The surface this nanobody covers on its target, an HxlR-family transcriptional regulator from Bacteroidota, has two parts: a polar, arginine-rich helical face and a largely hydrophobic loop flanked by strands. All structures and binding effects described here are predicted by computation, and none has been measured.

Target sequence: MYIPKIEKHYDCGIKVTMDIIGGKWKPCIINNIYKGIKRPSDLQRAIPYASRRSLNTQLSELIEHGVIQKKVYPVLPLKVEYELTEFGNCLLPLTLHMEQWGNEHKDQFFAMLDGNAVLKED

Starting binder sequence: EVQLVESGGGLVQPGGSLRLSCAASGFSFDLIDAIGWVRRAPGKGEELVAYIVLDDGSTDYADSVKGRFTISADISKNTAYLQMNSLRVEDTAVYYCAKTDLWAEDGSDHWGQGTLVTVSS

Numbering is sequential along each chain and follows no antibody scheme. On the helices, binder Trp103 lies among target Pro40, Gln44, Arg52, Leu55, Asn56 and Leu59, while binder Asp101 and Glu105 pair with target Arg52 and Arg45. Several other binder residues surround the target loop from Pro74 to Leu78. Each variant is made from the current lead, initially the starting binder, and compared with it.

## Variant 1

Q: What do I35V, L102Y and W103Y do together?

A: The variant is predicted to bind worse. In the current lead, Ile35 has no steady target contact, Leu102 rests on target Leu78 and Val80, and Trp103 covers the helices. A bulkier, more polar residue at 102 may fit poorly, but no reliable placement emerges to confirm this.

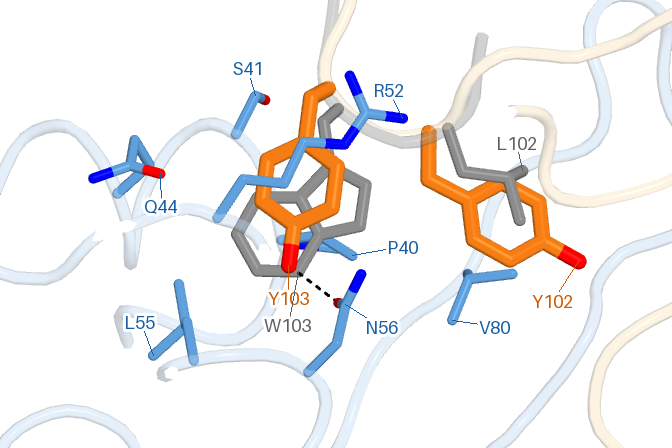
W103Y and L102Y near target Pro40, Arg52 and Val80, with old side chains gray, new ones orange and target residues blue. The close-ups each come from a single predicted structure, whose polar contacts are dashed; the discussion ignores those that don't recur across predictions.

## Variant 2

Q: How does W103Y fare with G107V and D109F?

A: It underperforms in silico. Binder Gly107 grazes target Pro77, and binder Asp109 leans against it. Enlarging both could crowd that proline or restrict the binder's CDR3 loop, though the new arrangement is uncertain.

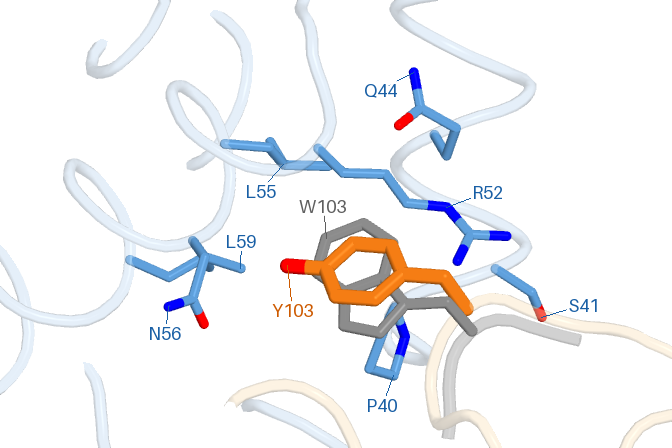
W103Y among target Pro40, Gln44, Arg52 and Leu59.

## Variant 3

Q: What follows from S28T, W103F and D109V?

A: The combination is predicted to be neutral and is not kept. Binder Phe103 retains target Pro40, Arg52, Leu55 and Asn56 but misses Gln44 and Leu59, suggesting that a smaller ring can suffice. Binder Val109 still meets target Pro77, and binder position 28 stays off the interface.

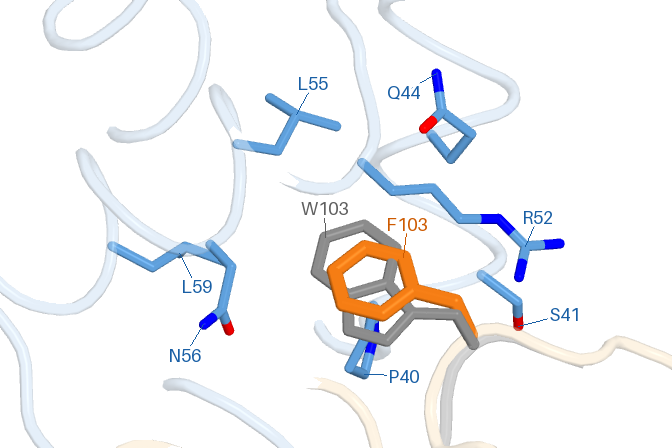
W103F beside target Pro40, Arg52, Leu55 and Asn56.

## Variant 4

Q: And W103F with D56T and A104S?

A: This is a predicted loss, with no dependable pose. Binder Ala104 only brushes the target, but binder Asp56 forms a salt bridge with target Lys70, which uncharged threonine cannot reproduce. That is one plausible cost.

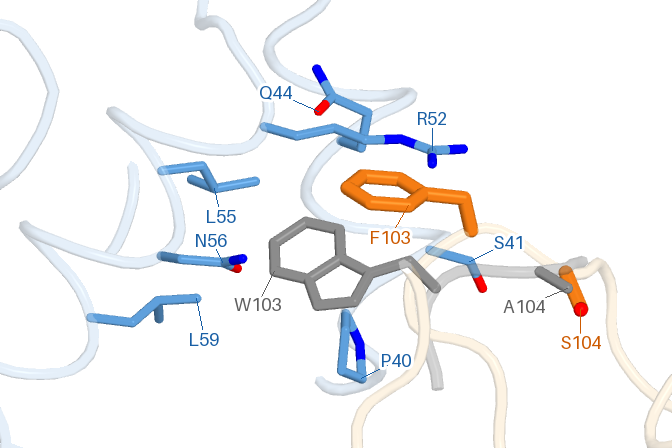
W103F and A104S near target Pro40, Ser41 and Arg52.

## Variant 5

Q: What if T100H joins W103F and D109V?

A: The prediction is about level, so the current lead stays. Like threonine, binder His100 touches target Pro77 and Leu78 and hydrogen-bonds to the Leu78 backbone. The other changes behave as in variant 3. New contacts from binder Ile32 and Asp55 to the target helices bring no net gain.

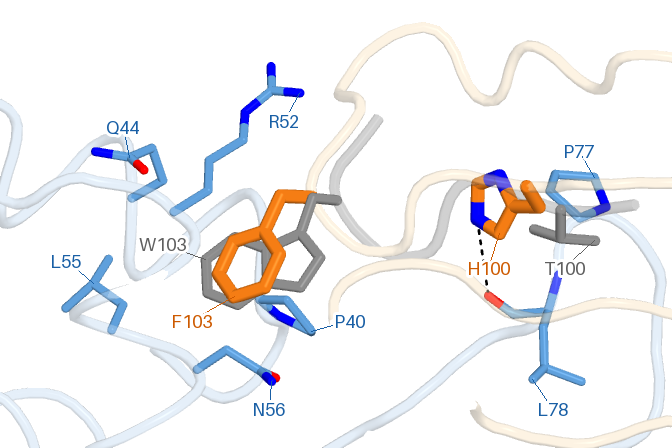
W103F and T100H with target Pro40, Arg52, Pro77 and Leu78.

## Variant 6

Q: What is the effect of I32K, D55L and T100Y?

A: They are predicted to be strongly deleterious. The geometry is unresolved, but chemistry suggests three liabilities: binder Lys32 brings positive charge near target Arg52, binder Leu55 cannot keep the salt bridge to target Lys70, and tyrosine may crowd the target loop.

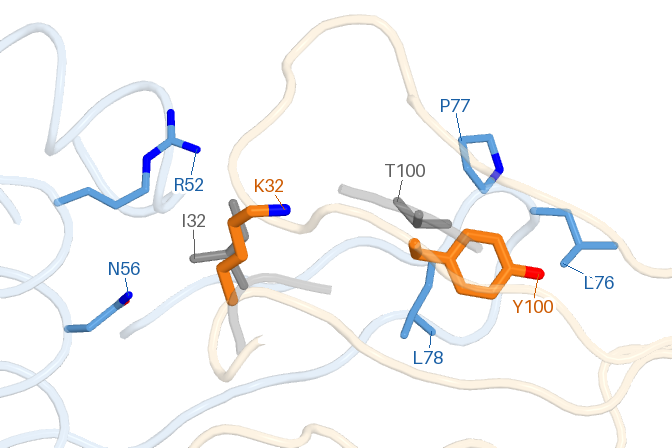
T100Y and I32K near target Arg52, Pro77 and Leu78.

## Variant 7

Q: How do T100E, L102F and E105H compare?

A: They come out behind in the prediction, without a trustworthy placement. The changes alter two neighbours of target Leu78 and remove the acid paired with target Arg45, so either part of the interface could suffer.

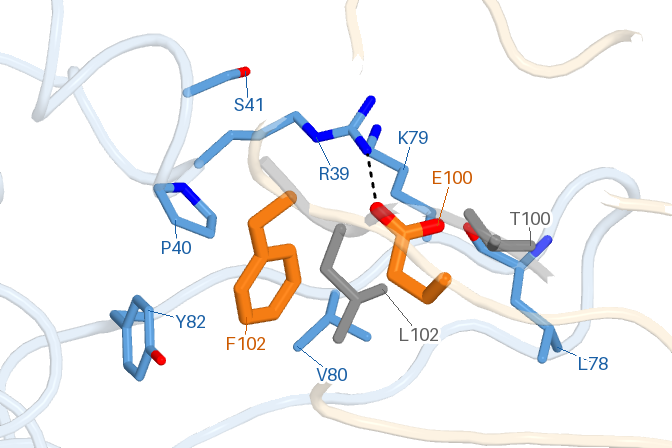
L102F and T100E beside target Pro40, Leu78 and Val80.

## Variant 8

Q: What happens with D30Q, Y51Q and E105G?

A: A large predicted loss follows. Binder Asp30 is peripheral, whereas binder Tyr51 covers target Val72, Pro74 and Leu78. Losing that ring and the salt bridge to target Arg45 may both matter, although the new contacts cannot be established.

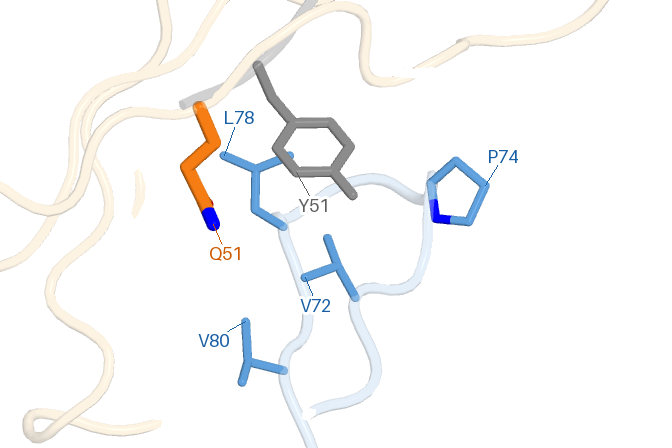
Y51Q against target Val72, Pro74, Leu78 and Val80.

## Variant 9

Q: Where do Y51V, W103Y and G107Y leave the binder?

A: It is predicted to bind much worse and finds no convincing pose. Valine may cover less of the hydrophobic patch under binder Tyr51, while a ring replacing glycine could obstruct target Pro77.

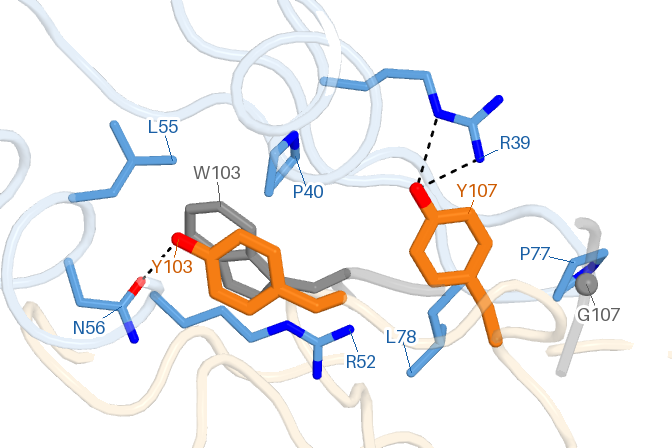
W103Y and G107Y near target Pro40, Arg52 and Pro77.

## Variant 10

Q: What about Y51E, T100L and L102I?

A: The variant falls far behind in the prediction. All three original residues touch target Leu78. Placing a charge against this greasy surface is probably costly, but the modelled complex is too uncertain to tell.

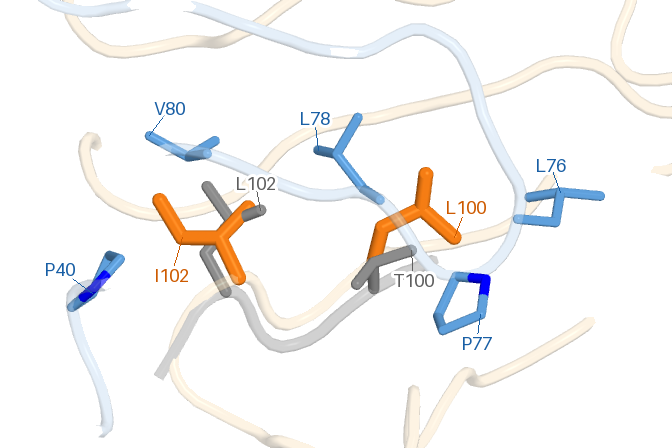
L102I and T100L around target Pro77, Leu78 and Val80.

## Variant 11

Q: How does W103Y fare with V53L and D109V?

A: It is predicted to bind far better, and all three changes enter the current lead. Binder Val53 only skims target Lys70, whereas the longer leucine settles against it. Binder Tyr103 meets target Pro40, Arg52 and Leu55, and binder Val109 gives target Pro77 a nonpolar partner. Closer packing at 53 may contribute, but no change is tested alone.

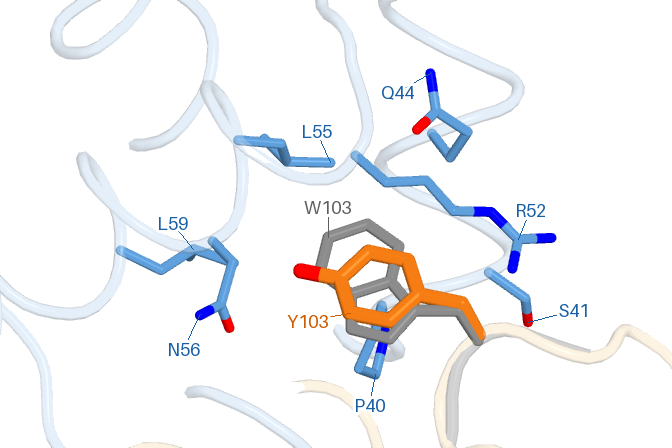
W103Y among target Pro40, Arg52 and Leu55.

## Variant 12

Q: What do I32E, D55W and T100N bring?

A: They bring a predicted gain, and all are carried forward. Binder position 55 gives up its salt bridge to target Lys70. Its tryptophan instead spreads over target Arg53, Asn56 and Thr57, hydrogen-bonding to the Asn56 backbone and Ser60. Binder Glu32 stays against target Arg52, now with a complementary charge, and binder Asn100 preserves the backbone hydrogen bond to target Leu78.

Elsewhere, binder Ser58 gains a hydrogen bond to target Lys70, while binder Tyr51 and Tyr103 release target Pro74 and Leu55, respectively. The added helical coverage plausibly outweighs the lost contacts.

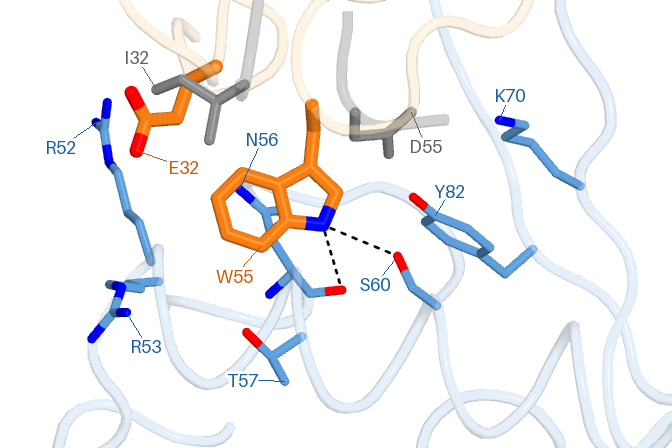
D55W and I32E with target Arg52, Arg53, Asn56, Ser60 and Lys70.

## Variant 13

Q: What results from W55D, D56T and Y103F?

A: The set is predicted to be deleterious. Binder Asp55 regains target Lys70 but keeps only Asn56 on the target helix, while binder positions 56 and 58 lose their bonds to that lysine. Binder Phe103 packs like tyrosine but lacks the hydrogen bond it makes to target Asn56 in the current lead. Any of these losses could contribute.

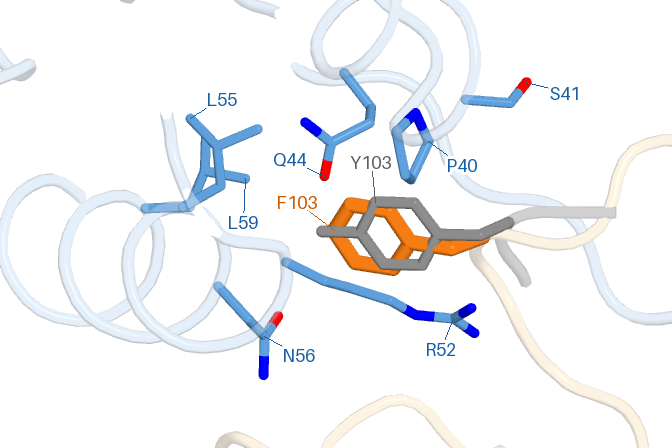
Y103F beside target Pro40, Gln44, Arg52 and Asn56.

## Variant 14

Q: How do Y51L, W55L and E105Y perform?

A: They underperform heavily in silico. Binder Leu55 touches only target Asn56, without tryptophan's hydrogen bonds. Binder Tyr105 trades the salt bridge to target Arg45 for a hydrogen bond and packing. Binder Leu51 still covers the hydrophobic patch, so the lost helical interactions seem the likelier explanation.

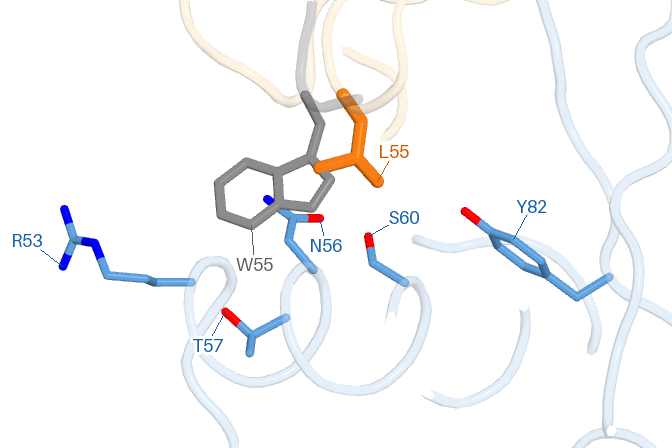
W55L near target Arg53, Asn56, Thr57 and Ser60.

## Variant 15

Q: What happens with L53Y, L102F and Y103R?

A: Predicted binding is much worse, and the placement is unreliable. Larger rings may overfill the leucines' sites against target Lys70, Leu78 and Val80, and binder Arg103 could be repelled by target Arg52.

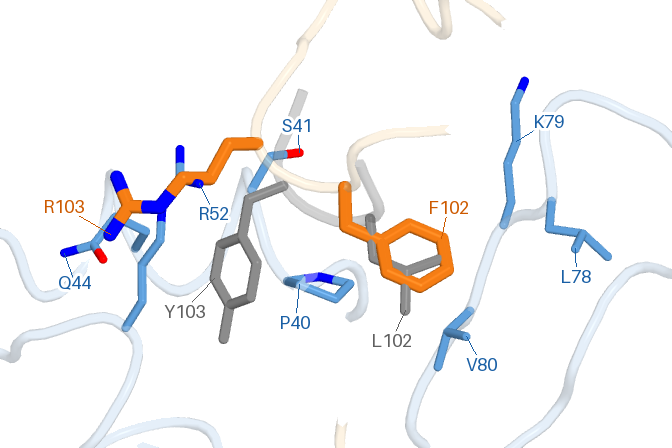
Y103R and L102F, laid onto the earlier design's pose, near target Pro40, Arg52 and Leu78.

## Variant 16

Q: And A34V, N100R and S108P?

A: The predicted loss is large, with no clear docking arrangement. Binder Ala34 and Asn100 both adjoin target Leu78, where extra bulk may not fit. Proline at the marginally contacting position 108 could also distort CDR3.

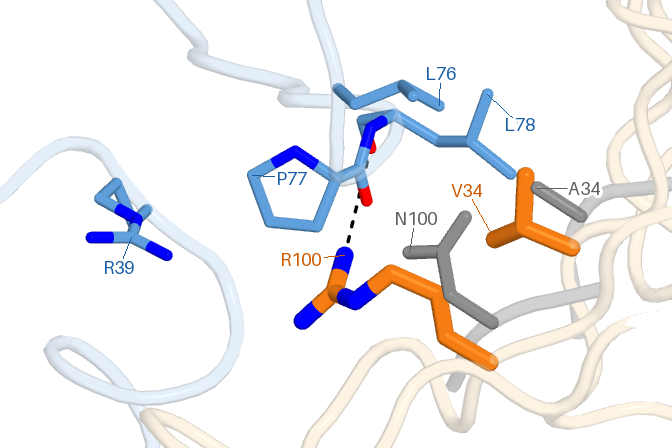
N100R and A34V around target Leu76, Pro77 and Leu78.

## Variant 17

Q: What follows from A98I, N100I and Y103K?

A: This variant comes out far behind in the prediction. Binder Ala98 already touches target Leu76, so isoleucine may crowd it. Binder Ile100 has no side-chain hydrogen-bonding group, and lysine puts positive charge near target Arg52. Without a credible pose, these explanations remain tentative.

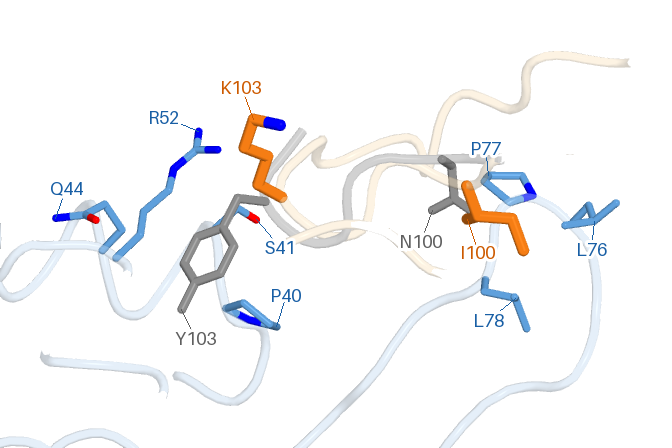
Y103K and N100I, laid onto the earlier design's pose, near target Arg52, Pro77 and Leu78.

## Variant 18

Q: How do L54I, W55D and Y103F compare?

A: They are predicted to bind worse. Binder position 54 makes no steady contact either way. Binder Asp55 exchanges its helical contacts for a salt bridge to target Lys70, Phe103 loses the hydrogen bond to target Asn56, and binder Glu32 and Ser58 lose their contacts. As variant 13 shares W55D and Y103F, one or both probably hurt.

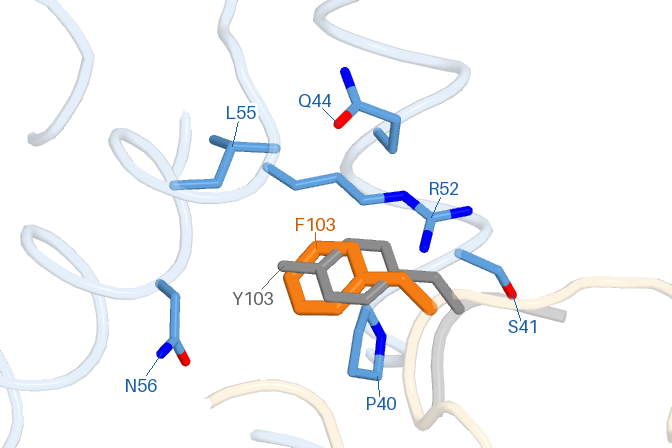
Y103F among target Pro40, Gln44, Arg52, Leu55 and Asn56.

## What the target wants

Variant 12 is the best design overall, combining I32E, V53L, D55W, T100N, W103Y and D109V. It is predicted to bind far better than the start, with moderate confidence in its modelled interface.

Final binder sequence: EVQLVESGGGLVQPGGSLRLSCAASGFSFDLEDAIGWVRRAPGKGEELVAYILLWDGSTDYADSVKGRFTISADISKNTAYLQMNSLRVEDTAVYYCAKNDLYAEDGSVHWGQGTLVTVSS

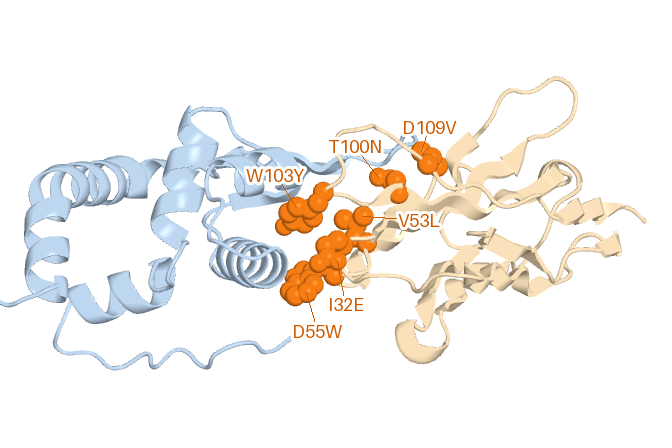
The whole final complex, with the target pale blue, the binder pale orange and side chains that differ from the start as orange spheres.

On the helical face, the predictions favor binder aromatics that also hydrogen-bond, Trp55 and Tyr103, supported by acids at 32, 101 and 105 facing target Arg52 and Arg45. Around target Lys70, they favor binder Leu53 for packing, with Asp56 and Ser58 as polar partners.

Around the target's hydrophobic loop, the favored binder keeps alanines at 34 and 98, packs with Val38, Leu48, Tyr51, Leu102, Val109 and Trp111, and has a modest polar residue at 100 to reach the backbone of target Leu78.

Because changes come in groups, individual preferences remain inferences. The predictions argue against positive charge near target Arg52, added bulk or charge against target Leu78, and removing the acid that pairs with target Arg45.